# Designing a minibinder for methylmalonic aciduria and homocystinuria type D protein

The target is methylmalonic aciduria and homocystinuria type D protein from Bacillariophyta.

Target sequence: MGTSKTRAEYGQTSSTLWGPYSLQLAPSTSPLEISMHTLPKPLLREFHHVFPEENLKLPAVDEACEFLAIPTNQHAVEDLVAIGDKIEQEKDRCLNVFMEFANDFCRKLQQAGYWADFIDPCSGLPMLTLNCNKVYSEVDGMECCLGYRSYSAGFCKILEHPLWGSAVYPATMFVYAPRAVVQHLLETY

Starting binder: MYRKLMKLLYEVLIENPSFSYEEIFEEFKKRAKEKGLDSSEFEMIEEINKIIFDNRGGYIPHAL

Here is the predicted structure of the unmutated complex.
Amino acid sequence: MGTSKTRAEYGQTSSTLWGPYSLQLAPSTSPLEISMHTLPKPLLREFHHVFPEENLKLPAVDEACEFLAIPTNQHAVEDLVAIGDKIEQEKDRCLNVFMEFANDFCRKLQQAGYWADFIDPCSGLPMLTLNCNKVYSEVDGMECCLGYRSYSAGFCKILEHPLWGSAVYPATMFVYAPRAVVQHLLETY
Amino acid sequence: MYRKLMKLLYEVLIENPSFSYEEIFEEFKKRAKEKGLDSSEFEMIEEINKIIFDNRGGYIPHAL
């Protein structure tokens, strides 16, 4: 299916290469809002801290390869900063949607010979790259890539989506691949 | 079940800034058993605990 969906007018920064678009992964699930970005300059130090070059197995298959950030966001049916069984169930649902997509997306890029990984939303740690021991600051990454706002509440940093407020489930993937390859793969979903 | 276990682990970490990573994991196991949570993933959680212990002072993941 091509990109017949409407691109969001929000979430545009100097890093934005594609999207945000809403991808309907299954008829009964909320869409996954996805965009592709160059790594914003403020994010570079943290990215290399979380993914040290010695831990990466970067292919030399294409000189057009570069690091790209692929933030995703889901519109939760509940305000996820609230407390309750419904909130926990919604977090579980969003986690499963992202994990299934991220595993499939990264597997396809790996099969094509590219490096790809995603951040475990529960631990903040890289899922596929071995021996990484630094937690990624998910909300700071969203601010850098998408320009969304955030605020601190206790030990949590809360992302605010421009349309959904704190009813948002953020999660991020990273790749080392040519832009056209990654965009084409995203457009197959 | 994994997300619930990770949430509990982070709660123990926050509440006990003076604990060692071994003490964090023992307290986590104690609370998990009191809550009736499945212990089949405890070995994986122990490995994650060693890693996230070194990252204390940062924010808890928003999606957790």

All structures and binding effects described here are predicted by computer, not measured in a laboratory.

## Trial 1

Q: The starting design is our first incumbent, the best design so far. In its first helix, Y2 hydrogen-bonds to target D120 and rests against D120 and C122. What does Y2L do?

A: Predicted affinity falls sharply. Leucine finds no lasting contact, the binder shifts, and its R3 loses its bonds to target E88. New contacts farther along the helix apparently cannot make up for the missing anchor.

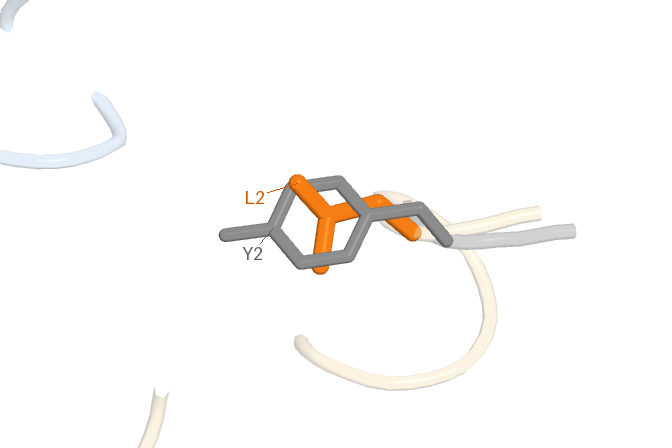
Y2L, with the old binder overlaid on the new pose, the old side chain gray and the new orange; target residues, blue elsewhere, are too distant to draw. In every panel, a dashed line is a polar contact in that particular model; the discussion ignores those that don't recur across predictions.

## Trial 2

Q: Binder I48, in the third helix, only grazes target S123 and L125. How does the larger side chain of I48F fare?

A: The variant is a much poorer predicted binder. It cannot be placed reliably on the target, so contacts offer no explanation. The rigid ring may simply not fit here.

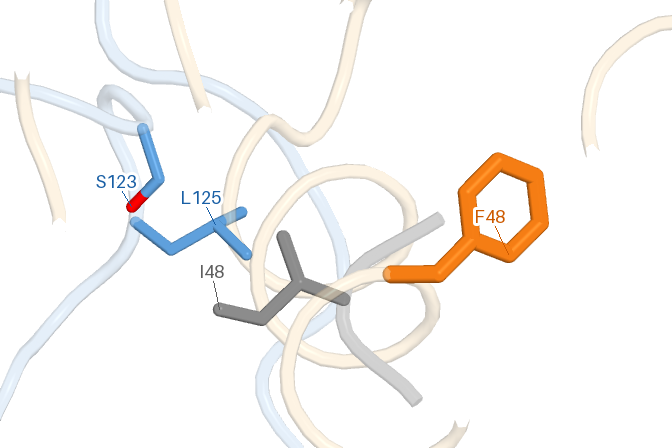
I48F overlaid on the earlier pose, beside target S123 and L125.

## Trial 3

Q: In the binder's first helix, R3 forms salt bridges with target E88 and D92, hydrogen-bonds to the E88 backbone, and lies against K91, L95 and C122. What follows from R3K, which keeps the charge?

A: The replacement is computed to be strongly unfavorable. Lysine retains only the D92 salt bridge, and binder L64 loses its backbone hydrogen bond to target K91. Arginine's broad guanidinium group probably links partners that lysine's amine cannot span.

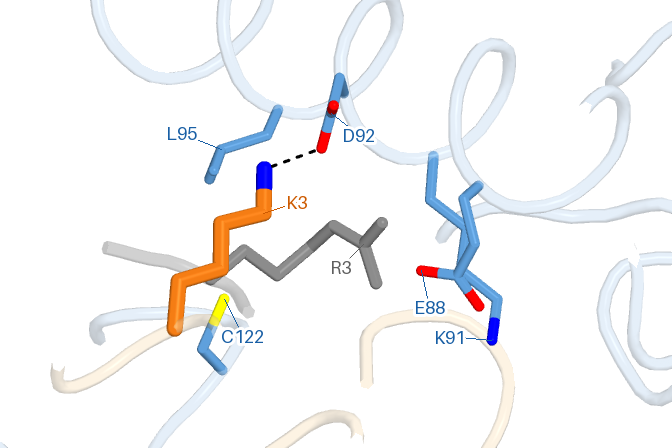
R3K among target E88, K91, D92, L95 and C122.

## Trial 4

Q: A63, in the binder's terminal loop, sits against target P121 and Y169. What happens with A63R?

A: Predicted affinity falls. Arginine still touches target Y169 but exchanges P121 for P170 and forms no salt bridge. It likely brings bulk and an unpaired charge to a spot suited to a methyl group.

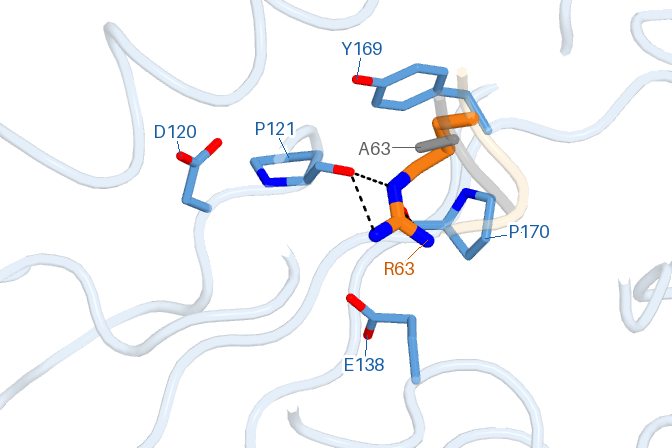
A63R near target D120, P121, E138, Y169 and P170.

## Trial 5

Q: In the same loop, binder H62 touches target V139, I158, L159 and P170 and hydrogen-bonds to the L159 backbone. How does H62F compare?

A: It is a better predicted binder and becomes the incumbent. Phenylalanine gives up the hydrogen bond but keeps those neighbors and adds target C156 and V168. This largely hydrophobic pocket seems to reward a nonpolar ring more than a polar bond.

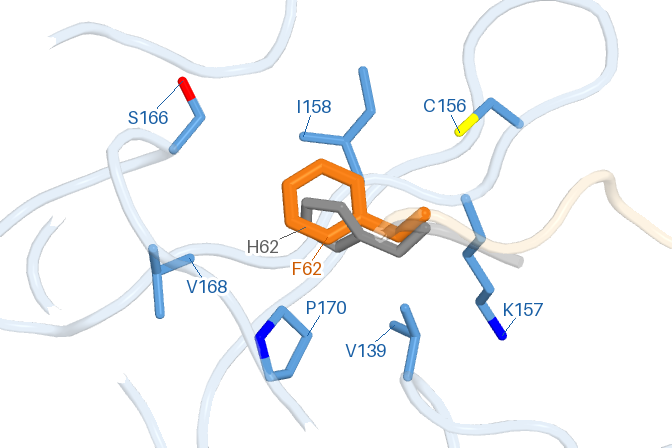
H62F with target residues including V139, C156, I158, V168 and P170.

## Trial 6

Q: Binder I60, also in the loop, leans on target F155, and their backbones share a hydrogen bond. Where does I60D lead?

A: Predicted affinity falls steeply, and no dependable pose emerges. Aspartate could in principle keep the backbone bond, so the likelier problem is a negative charge replacing a hydrocarbon beside the target's aromatic ring.

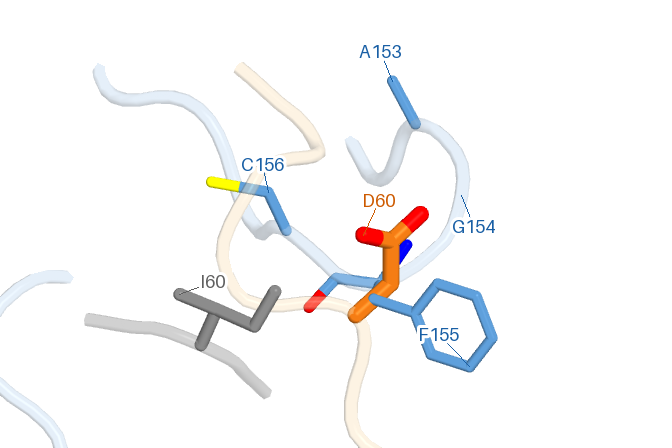
I60D overlaid on the earlier pose, near target A153, G154, F155 and C156.

## Trial 7

Q: The binder's loop residue Y59 hydrogen-bonds to target S152 and lies along F155, C156 and K157. What is the effect of Y59P?

A: Predicted affinity rises, and the incumbent now carries H62F+Y59P. Proline meets a different stretch of the target: V135, Y136 and S137. Binder I60 loses its backbone bond to target F155, while binder Y10 and I52 gain contact with target S123 and L125, respectively. Proline restricts the backbone and may shape the loop so that the helices sit more snugly.

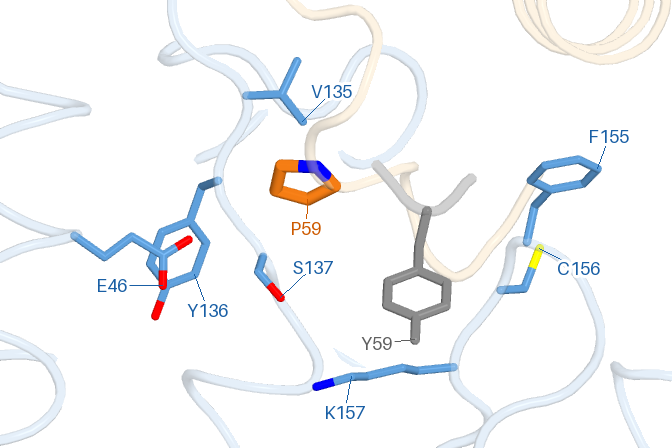
Y59P with target residues including V135, Y136, S137, F155, C156 and K157.

## Trial 8

Q: In this incumbent's loop, A63 touches target Y169. What comes of removing its methyl group with A63G?

A: The change is computed to be unfavorable. Glycine's backbone hydrogen-bonds to target P121 and Y169, but binder Y10, I60 and F62 each lose some packing. The missing methyl and a more flexible loop may outweigh the new bonds.

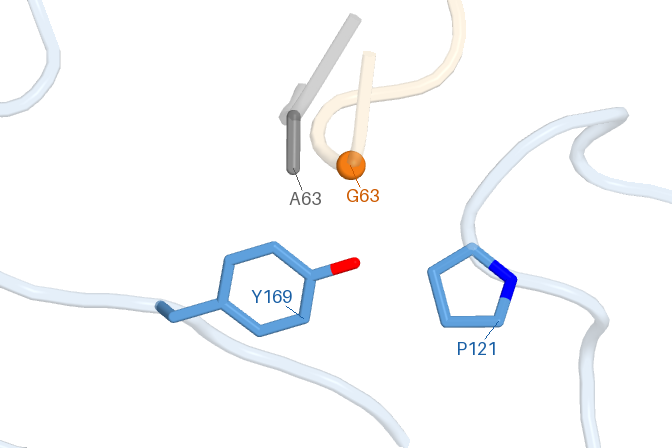
A63G beside target P121 and Y169.

## Trial 9

Q: Back in the first helix, binder Y2 still hydrogen-bonds to target D120 and touches C122. How does the flexible side chain of Y2M do?

A: This is a far poorer predicted binder. Like leucine, methionine makes no persistent contact with the target, and binder Y10 and F62 also lose some packing. Hydrophobic character alone appears insufficient at position 2.

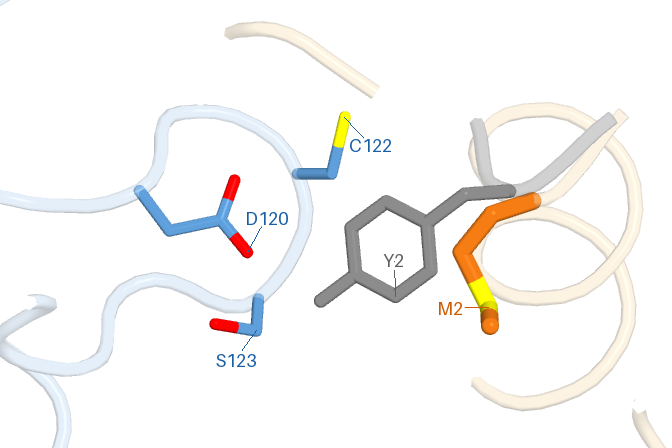
Y2M near target D120, C122 and S123.

## Trial 10

Q: Y10, in the binder's first helix, rests on target S123 and hydrogen-bonds to its backbone. What does Y10F change?

A: Predicted affinity falls. The ring now only brushes target C122 and S123. Since the replacement removes just the hydroxyl, its hydrogen bond probably helps hold the ring against the surface.

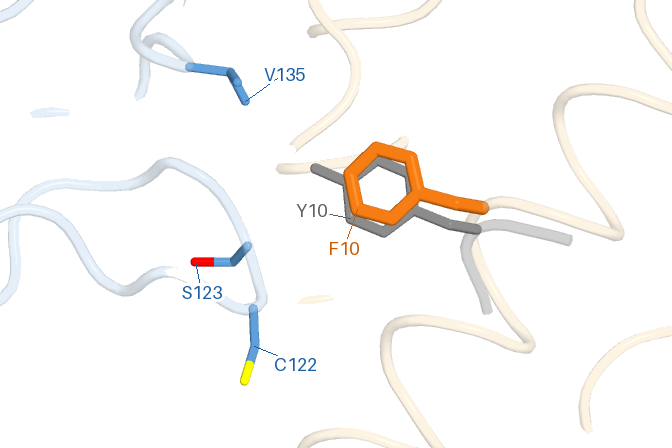
Y10F near target C122, S123 and V135.

## Trial 11

Q: From the binder's loop, F62 nestles among target V139, I158, L159, V168 and P170. What results from F62Q?

A: The result is a poorer predicted binder. Glutamine recovers histidine's hydrogen bond to the target L159 backbone but misses V168, and binder Y10 lets go of target S123. Both polar residues tried here trail phenylalanine, suggesting that filling the pocket matters more than that bond.

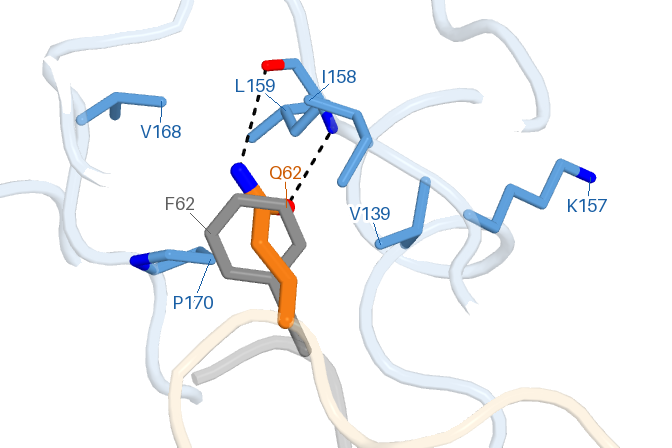
F62Q among target V139, K157, I158, L159, V168 and P170.

## Trial 12

Q: Binder Y2, in the first helix, touches target C122 and offers its hydroxyl to D120. What happens when Y2F leaves only the ring?

A: The replacement is computed to be highly unfavorable. Phenylalanine keeps target C122 but loses D120, while binder Y10 and I52 lose their hold on target S123 and L125. Leucine, methionine and phenylalanine all lack the hydroxyl, pointing to the D120 hydrogen bond as the likely anchor.

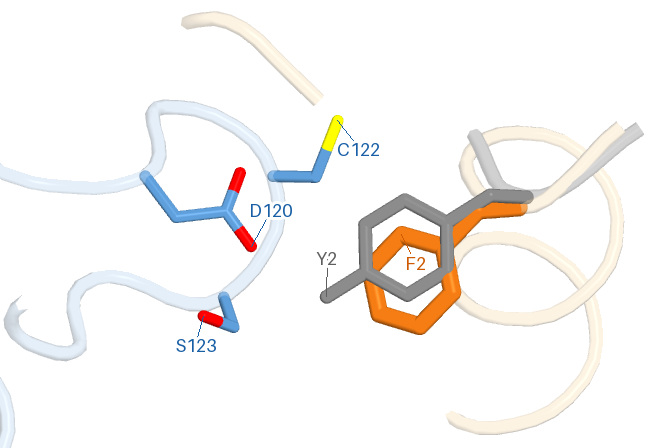
Y2F beside target D120, C122 and S123.

## Trial 13

Q: Binder K7, midway along the first helix, forms a salt bridge with target E88 and lies near the like charge of target K91. How does K7P fare?

A: Predicted affinity falls a long way, and the binder's placement becomes uncertain. Proline cannot form the salt bridge and lacks the backbone NH that helical hydrogen bonding needs. It probably distorts the helix carrying Y2, R3 and Y10.

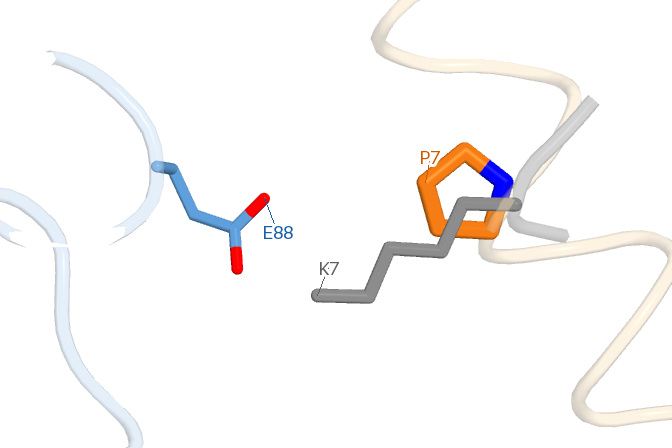
K7P overlaid on the earlier pose, beside target E88.

## Trial 14

Q: In the binder's third helix, N55 hydrogen-bonds to the backbone of target N133 and V135 and touches K134. What does N55T bring?

A: It gives a poorer predicted binder. Threonine makes only glancing contact with target V135, and binder Y10 and I52 lose contacts too. The shorter, branched side chain likely cannot bridge the target's backbone as asparagine's amide does.

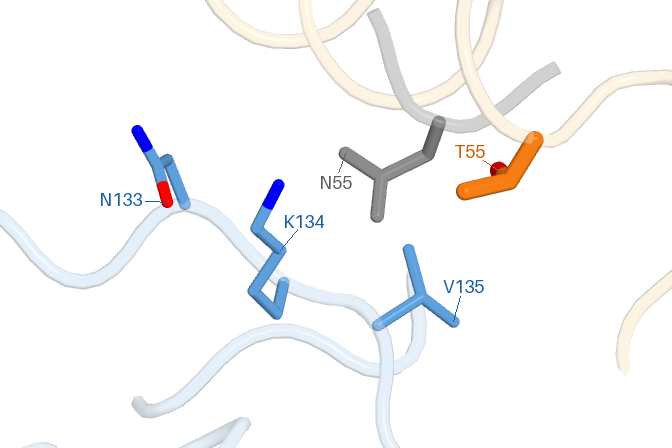
N55T beside target N133, K134 and V135.

## Trial 15

Q: Binder I52, in the same helix, presses against target L125. How does I52M compare?

A: It is computed to be unfavorable. Methionine still touches target L125, and binder I60 even gains target C156, so the contacts leave this result unexplained. Holding a more flexible side chain in place may carry a cost.

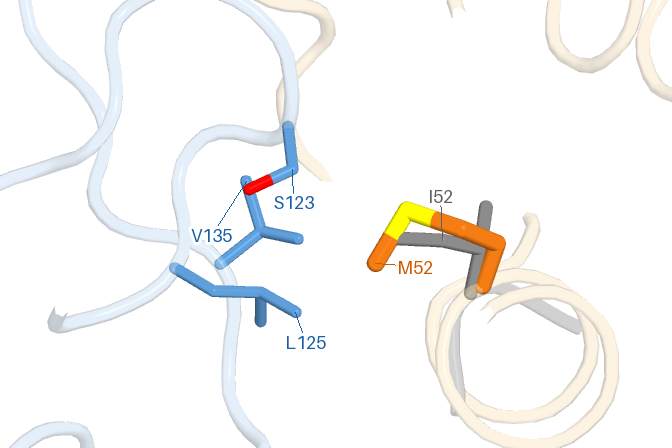
I52M near target S123, L125 and V135.

## Trial 16

Q: In the first helix, binder R3 still pairs with target E88 and D92 and touches K91, L95 and C122. What does R3K do now that H62F+Y59P is present?

A: Once again, predicted affinity falls sharply. Lysine keeps the salt bridge to target D92 and this time touches L95 and C122, but it still misses E88. That shared loss suggests that bonding to E88 is central to arginine's advantage.

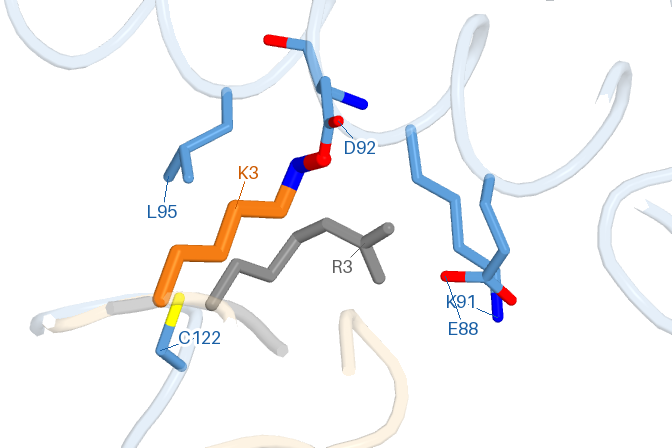
R3K with target E88, K91, D92, L95 and C122.

## What this target wants from a binder

The best design carries H62F+Y59P. It is a far better predicted binder than the start, and its interface is modelled with confidence.

Final binder: MYRKLMKLLYEVLIENPSFSYEEIFEEFKKRAKEKGLDSSEFEMIEEINKIIFDNRGGPIPFAL

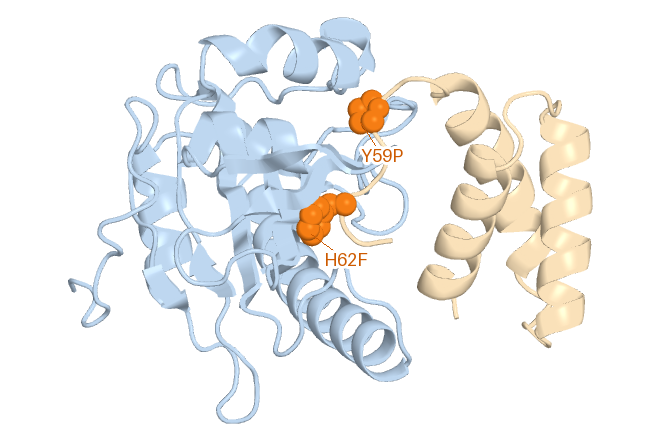
The final complex, with the target pale blue, the binder pale orange and the side chains from H62F+Y59P as orange spheres.

On the binder's first helix, the predictions favor specific polar groups: tyrosine at position 2 for target D120, arginine at 3 for target E88 and D92, and tyrosine at 10 for the target S123 backbone. Lysine at 7 adds a salt bridge to target E88, though it is compared only with proline. On the third helix, they favor isoleucine at 48 and 52, near target L125, and asparagine at 55 for the backbone of target N133 and V135.

In the binder's loop, they favor nonpolar side chains: proline at 59 against target V135 to S137, isoleucine at 60 against target F155, phenylalanine at 62 in the hydrophobic pocket, and alanine at 63 beside target Y169.

The predictions argue against proline at binder position 7, a bulky ring at 48, a negative charge at 60, polar residues at 62, and arginine or glycine at 63. Conservative replacements also need care: removing a tyrosine's hydroxyl or exchanging arginine for lysine can cost much of the predicted affinity.